# A nanobody against pyrophosphatase, mutation by mutation

The pyrophosphatase surface covered by this nanobody is mostly helical, takes in a short loop, and mixes hydrophobic and charged side chains.

Target: MSEIEDGVAAVSDIYARRFEIERDSGWYLAKLTEELGELTAADLKCAGKGRPNGKSAENLKRALADEAADLFAHLLLFCRDREIDLQEAVRDKWLSYLSAAEQAD

Starting nanobody: EVQLVESGGGVVQPGGSLRLSCAASGFFIGLSPLYWYRQAAGIERELIASITNSGRTYYVDSVKGRFTISRDNSENTMYLQMNSLRAEDTGLYYCAALKIGLRALVDEDYNYWGQGTLVTVSS

Modelled complex:
């Protein structure tokens, strides 16, 4: 996970430098909203509710995966910007219930 | 759905002016660098002006001092004010917005693109 987090941050730095993007705190948050919208649109196309524009089902599924990757990458960037340890947060908030659920048999 | 729609093209005499608009829907233009490209007949599409999300501008030499790129984030619209038009400015004008991802590093068409608006400068 930290290798992906570091790699995503490095790619974001390359883009920001090359294309002169200013990434303030509001930018990261608004990018999450934008990427969620793109994911929703891609999913509707896979379900046949959007316009596939001649794309095959295989290409539509690849586009869906690309949008999911974009959303995940921007979540990682947001968390890095806000100094949130996402792995620790998930462990504490979600995985703690796994131990409790296994013991309650 | 992301969509960019250009408008404001037309026929104008040399020395005239036009103002092109690029209305965006499905995304907020304040997050991305924005671009104007033009394509003359038989020539590859060329970048002529850009504006960063902070408002810093760039122009190619052939349009510098004559064209002004701007944006209005509240209207979600980018503009190109074209003054002192010349015959060589004739072409199809496209707006574009950067789409961030690995493919932008290897694919120069990894932008959101409009369909273009035609500008004809004729005597």
């Amino acid at each position: 996970m930290s290798e992906i987090e570091d790699g995503v941050a490095a790619v974001s730095d390359i883009y920001a430098r090359r294309f002169e993007i200013e990434r303030d705190s509001g930018w990261y948050l608004a990018k999450l909203t934008e990427e969620l919208g793109e994911l929703t649109a891609a999913d509707l196309k896979c379900a046949g509710k959007g316009r596939p524009n001649g794309k095959s089902a295989e290409n539509l599924k690849r586009a869906l995966a690309d949008e999911a990757a974009d959303l995940f990458a921007h979540l990682l960037l947001f968390c890095r910007d806000r100094e949130i340890d996402l792995q620790e947060a998930v462990r504490d908030k979600w995985l703690s219930y796994l131990s409790a659920a296994e013991q309650a048999d | 759905e992301v969509q960019l729609v250009e408008s404001g093209g037309g026929v104008v005499q040399p020395g005239g002016s036009l103002r092109l608009s690029c209305a965006a829907s499905g995304f907020f233009i304040g997050l991305s660098p924005l671009y104007w490209y033009r394509q003359a007949a038989g020539i590859e599409r060329e970048l002529i002006a850009s504006i960063t999300n902070s408002g810093r501008t760039y122009y190619v030499d052939s349009v510098k001092g004559r064209f002004t790129i701007s944006r209005d984030n509240s209207e979600n619209t980018m503009y190109l004010q074209m003054n002192s038009l010349r015959a060589e400015d004739t072409g199809l004008y496209y707006c574009a917005a950067l789409k961030i991802g690995l493919r932008a590093l290897v694919d120069e068409d990894y932008n959101y693109w409009g369909q273009g608006t035609l500008v004809t400068v004729s005597s």

Nothing here is measured: all structures and outcomes are computed predictions. Residues are numbered sequentially along each chain, without an antibody scheme. Each mutant is made from and compared with the working design, the best nanobody so far. CDR1, CDR2 and CDR3 are its binding loops.

## L98W, L102I and Y110L

In CDR3, Leu98 rests on target Phe19 and Ile21, Leu102 meets target Val11, and Tyr110 has no lasting contact. What do tryptophan, isoleucine and leucine do in their places?

Prediction: Affinity is essentially unchanged, so the working design stays. Trp98 keeps only Phe19, and Ile102 grazes target Asp70. New links from binder Phe28 and Lys99 to target Glu34 and Glu38 may offset the losses.

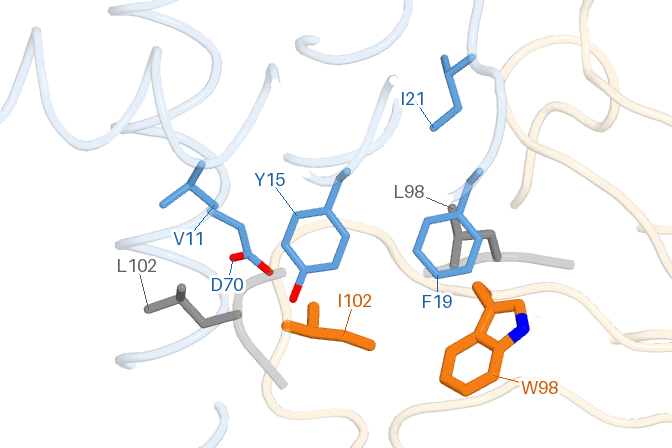
L98W and L102I, with old side chains gray, new ones orange, and target residues including Val11 and Phe19 blue. Only one of the repeated predictions is pictured each time, with dashes for its possible hydrogen bonds; a bond that most other predictions lack is treated as absent in the text.

## T52D, L98I and L105F

Thr52 in CDR2 brushes target Glu20, while CDR3's Leu105 lies against target Ile14 and Tyr15. What if both change along with Leu98?

Prediction: Affinity is lower, and no reliable complex emerges. Repulsion between Asp52 and Glu20 is one possible cause.

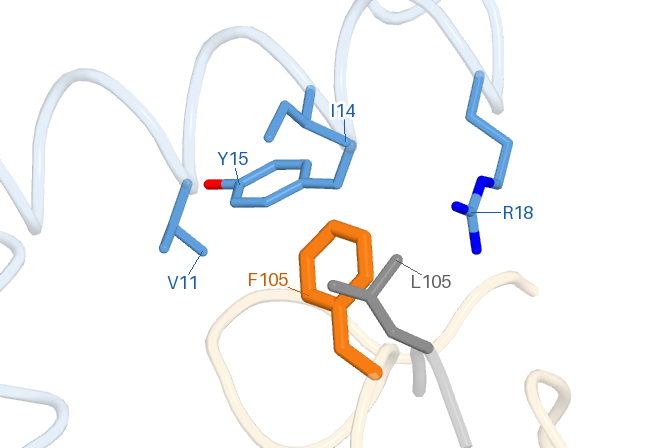
L105F with target Ile14 and Tyr15.

## G26N, L31F and L98R

In CDR1, Gly26 has no stable contact, while Leu31 touches target Trp27, Ala30 and Lys31. How does enlarging both fare, with arginine replacing Leu98?

Prediction: Affinity is higher, and this mutant becomes the working design. Phe31 keeps a backbone hydrogen bond to Trp27, Asn26 skims target Glu34, and Arg98 retains target Phe19. New hydrogen bonds from binder Val2 and Ser32 to target Glu38 and Lys31 may help, but no single mutation can be credited.

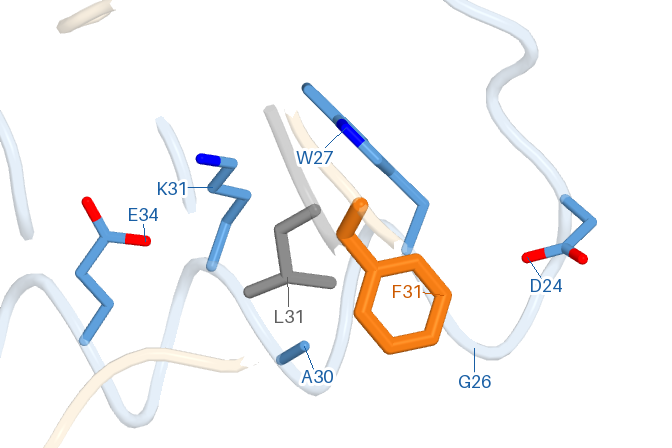
L31F with target Gly26, Trp27 and Ala30.

## P33Y, A104W and L105W

CDR1's Pro33 and CDR3's Ala104 both touch target Phe19, and Leu105 covers target Ile14 and Tyr15. Do large aromatics suit these positions?

Prediction: Affinity is far lower, with no dependable binding geometry. The rings may crowd this patch.

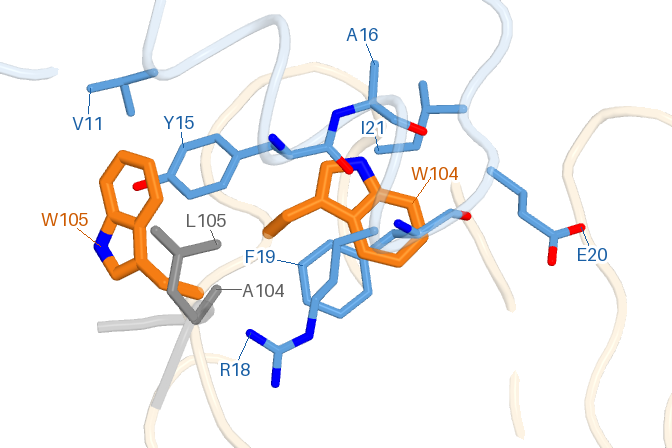
L105W and A104W, overlaid on the earlier pose, with target Tyr15 and Phe19.

## F31L, G101K and L102P

Binder Phe31 sits on target Gly26, Trp27 and Ala30. In CDR3, Gly101 hardly reaches target Tyr15, and Leu102 now lacks a steady partner. What follows from restoring Leu31 and introducing lysine and proline?

Prediction: This mutant has higher affinity and becomes the working design. Lys101 forms salt bridges with target Glu35, Glu38, Glu67 and Asp70, an acidic cluster that plausibly favors its positive charge. Pro102 meets target Val11, and Leu31 regains target Lys31.

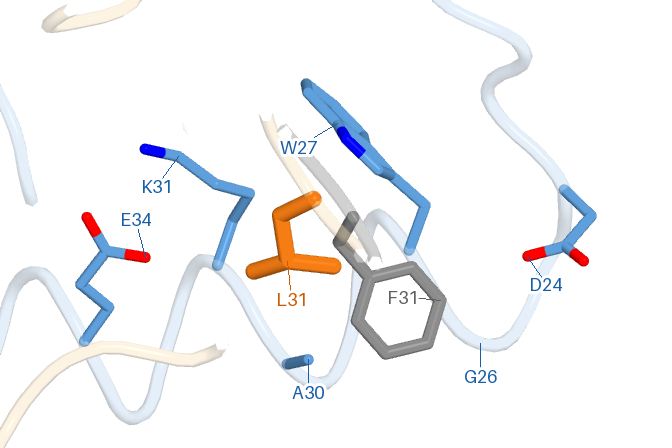
F31L with target Trp27, Ala30 and Lys31.

## R56E, R98E and I100V

CDR2's Arg56 pairs with target Glu20. In CDR3, Arg98 touches target Phe19, and Ile100 nestles among target Tyr15, Ile21 and Trp27. What do two charge reversals and a shorter side chain bring?

Prediction: Much lower affinity results, and the nanobody's placement is uncertain. Glu56 may repel Glu20, while valine may underfill the hydrophobic pocket.

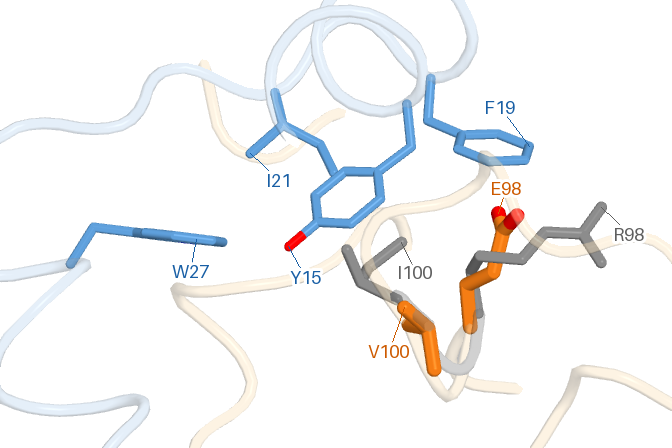
I100V and R98E, overlaid on the earlier pose, with target Tyr15, Phe19 and Trp27.

## F28L, T52G and S54R

CDR1's Phe28 lies on target Ala30 and Thr33, and CDR2's Thr52 and Ser54 touch target Glu20 and Glu22. What if the first two shrink and the third becomes arginine?

Prediction: Affinity is far lower. Arg54 still touches Glu22, but Leu28 makes only glancing contact, Gly52 loses its partner, and binder Arg56 loses its salt bridge. These losses probably add up.

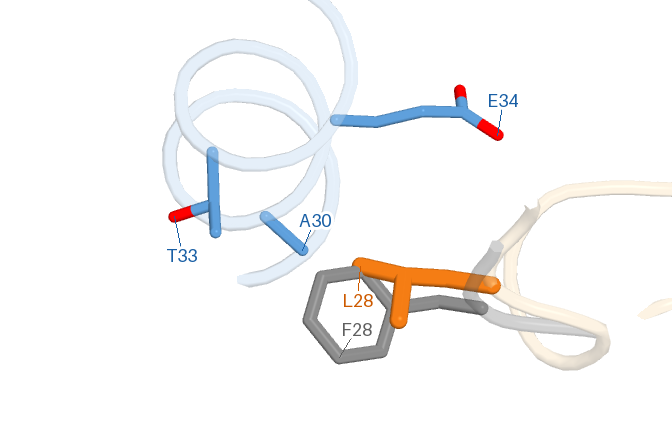
F28L with target Ala30, Thr33 and Glu34.

## R56K, L105Y and Y112F

Binder Arg56 pairs with target Glu20, Leu105 spans target Ile14, Tyr15, Arg18 and Phe19, and CDR3's Tyr112 hydrogen-bonds to target Glu38. How do lysine, tyrosine and phenylalanine compare?

Prediction: They give lower affinity. Lys56 preserves the salt bridge, but Phe112 cannot make the hydrogen bond, and Tyr105 only brushes target Arg62 and Ala63. Either loss could be responsible.

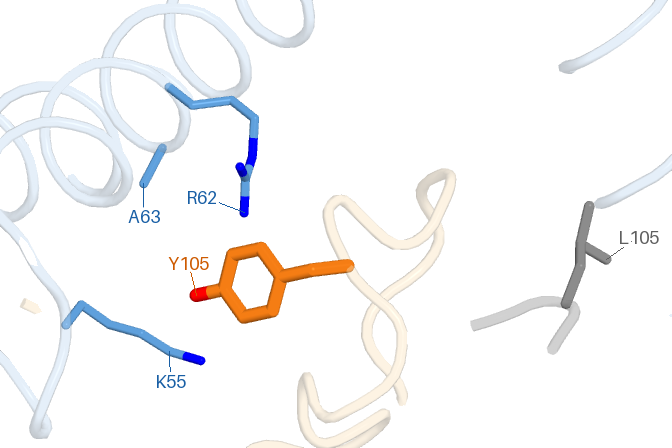
L105Y, with the old binder overlaid on the new pose, and target Arg62 and Ala63.

## L31W

Binder Leu31 contacts target Trp27, Ala30 and Lys31. What does tryptophan do here?

Prediction: Affinity is lower. Trp31 rests on target Gly26, Trp27 and Ala30, but loses Lys31 and the backbone hydrogen bond to Trp27. Its bulk may displace CDR1.

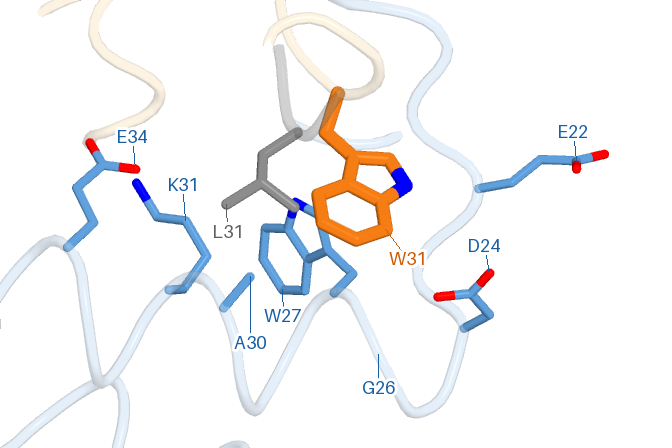
L31W with target Gly26, Trp27 and Ala30.

## R98G

Binder Arg98 leans on target Phe19. What happens without its side chain?

Prediction: Affinity holds about level, and the working design keeps arginine. Gly98 scarcely reaches target Tyr15, while binder Tyr58 picks up target Glu20. Arginine apparently contributes little overall.

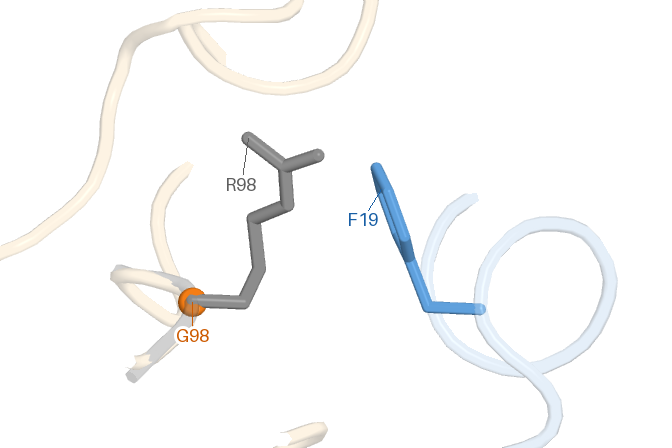
R98G with target Phe19.

## F28N, P33W and I100F

Binder Phe28 touches target Ala30 and Thr33, while Pro33 and Ile100 share target Ile21. What comes of removing one aromatic ring and adding two?

Prediction: Affinity is much lower, without a convincing bound arrangement. Crowding around Ile21 is a plausible contributor.

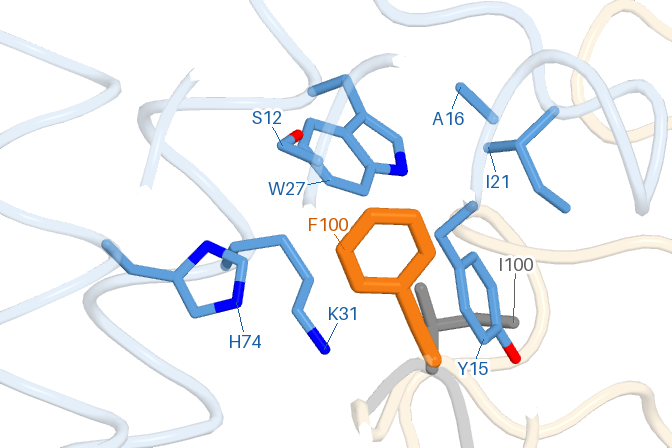
I100F with target Tyr15, Ile21 and Trp27.

## N53Y, A104F and L105M

CDR2's Asn53 hydrogen-bonds to the backbone of target Glu22, and binder Ala104 and Leu105 share target Phe19. How do two aromatics and a methionine fare?

Prediction: The mutant has far lower affinity and no well-defined pose. Losing asparagine's hydrogen bond or adding bulk could explain it.

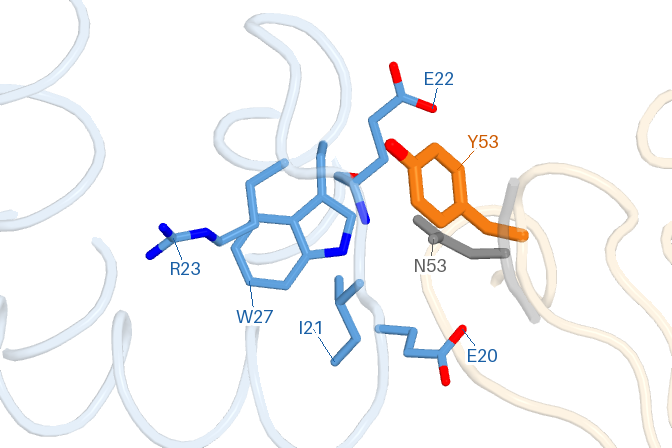
N53Y, overlaid on the earlier pose, with target Ile21 and Glu22.

## I100P

Binder Ile100 sits among target Tyr15, Ile21 and Trp27. What is the effect of proline?

Prediction: This mutation alone makes affinity far lower and leaves the pose unresolved. Proline probably fills the pocket poorly and may distort CDR3.

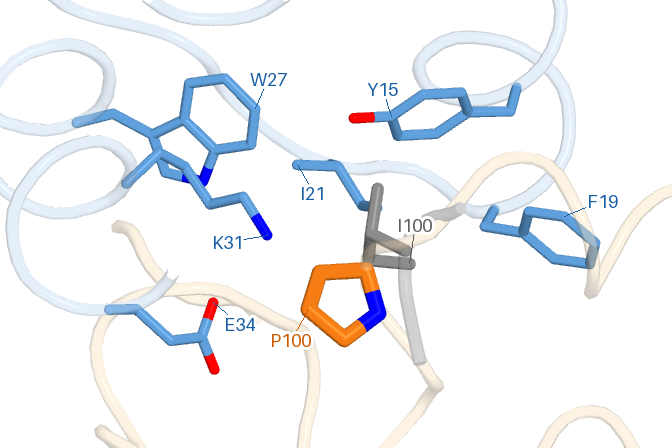
I100P with target Tyr15, Ile21 and Trp27.

## P102L

Binder Pro102 touches target Val11. What if leucine returns?

Prediction: Affinity is lower. Leu102 settles on target Tyr15 instead. Proline's rigid ring may help shape the loop toward Val11.

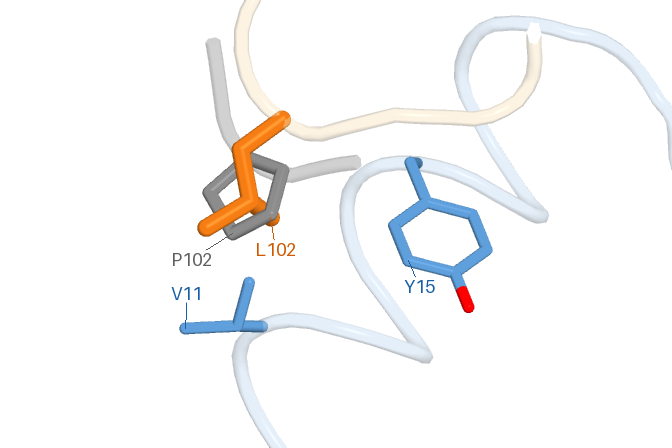
P102L with target Val11 and Tyr15.

## N53D, S54D and L105N

Binder Asn53 and Ser54 touch target Glu22, and Leu105 covers the patch around target Tyr15. What do two acids and an amide do?

Prediction: Affinity ends up much lower. Asp53 keeps the hydrogen bond to Glu22's backbone, but Asp54 brings negative charge beside that glutamate. Asn105 relocates to target Asp66, Glu67 and Asp70. Repulsion and lost hydrophobic contact likely both matter.

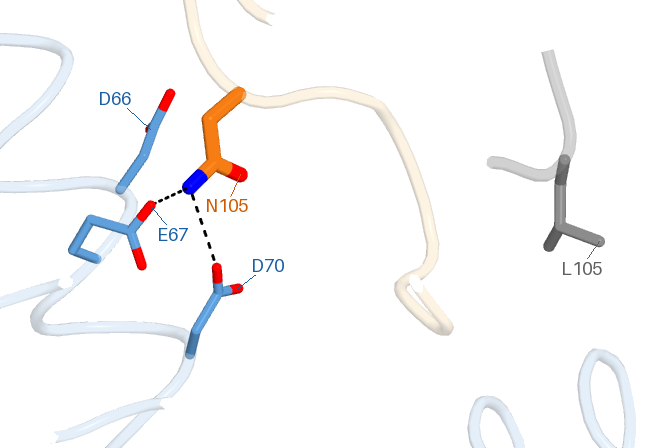
L105N, with the old binder overlaid on the new pose, and target Asp66, Glu67 and Asp70.

## P33V, N53Y and S54H

Binder Pro33, Asn53 and Ser54 line the target stretch from Phe19 to Glu22. Do valine, tyrosine and histidine suit it?

Prediction: Affinity is far lower, and no trustworthy pose is found. Larger side chains may fit this close approach poorly.

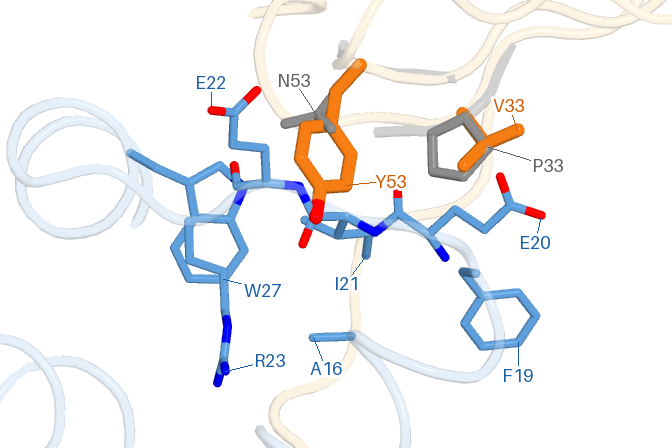
N53Y and P33V, overlaid on the earlier pose, with target Phe19, Ile21 and Glu22.

## P33K, R56K and I100P

Binder Pro33 and Ile100 both contact target Ile21, while Arg56 pairs with target Glu20. What results from two lysines and a proline?

Prediction: The combination gives much lower affinity. Lys33 takes over Glu20, Lys56 disengages, and Pro100 misses Ile21. Given its effect alone, I100P may be explanation enough.

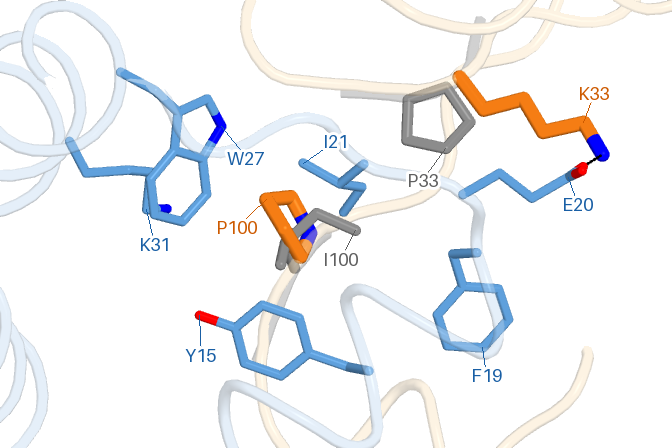
I100P and P33K with target Tyr15, Glu20 and Ile21.

## R98L

Binder Arg98 rests against target Phe19. How does the original leucine compare?

Prediction: Affinity is higher, making this the working design. Leu98 also touches Phe19, so contacts alone do not explain the gain. Leucine may cover the ring without the cost of partly burying a charge.

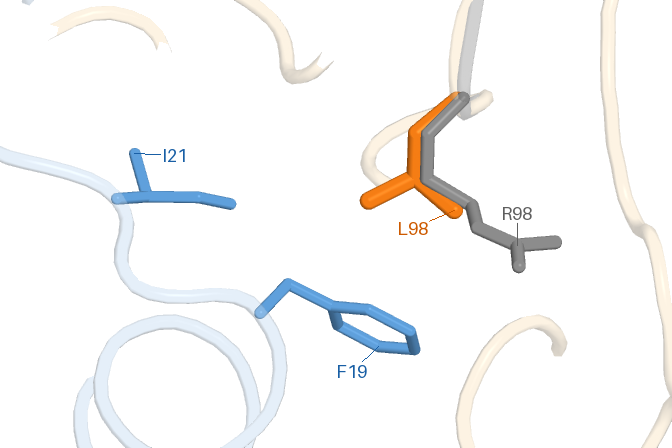
R98L with target Phe19 and Ile21.

## G26N, G101K and L102P together

The R98L mutant is the best overall, differing from the start by these three mutations. Its predicted affinity is far higher than the start's, and its modelled interface is moderately confident.

Final nanobody: EVQLVESGGGVVQPGGSLRLSCAASNFFIGLSPLYWYRQAAGIERELIASITNSGRTYYVDSVKGRFTISRDNSENTMYLQMNSLRAEDTGLYYCAALKIKPRALVDEDYNYWGQGTLVTVSS

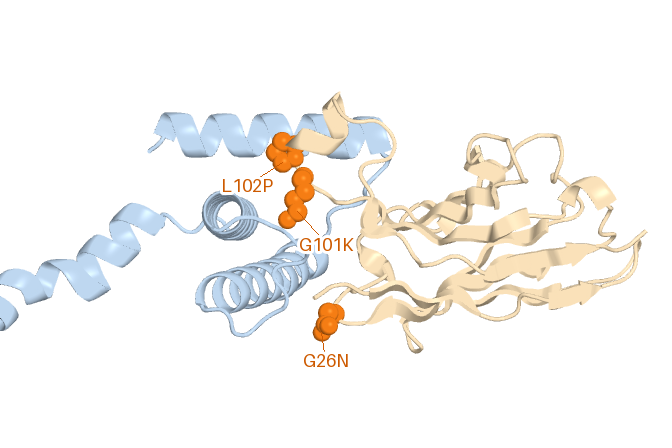
The final complex, with the target pale blue, the binder pale orange, and side chains that differ from the start as orange spheres.

## What this target wants

The predictions favor medium-sized aliphatic side chains on the target's hydrophobic patch: binder Leu31 at Trp27, Leu98 at Phe19, Ile100 among Tyr15, Ile21 and Trp27, and Leu105 at Ile14 and Tyr15. They also favor binder Pro102 against target Val11, and Phe28 against target Thr33.

Around this core, the favored design pairs Lys101 with the target's acidic cluster, Arg56 with target Glu20, and Asn53 with the backbone of target Glu22. Only binder positions 31, 98, 100 and 102 are tested singly, so the other preferences are less certain.

The predictions argue against tryptophan at binder position 31 and proline at 100. More tentatively, they disfavor acids in CDR2 and large aromatics at 33, 53, 100, 104 and 105.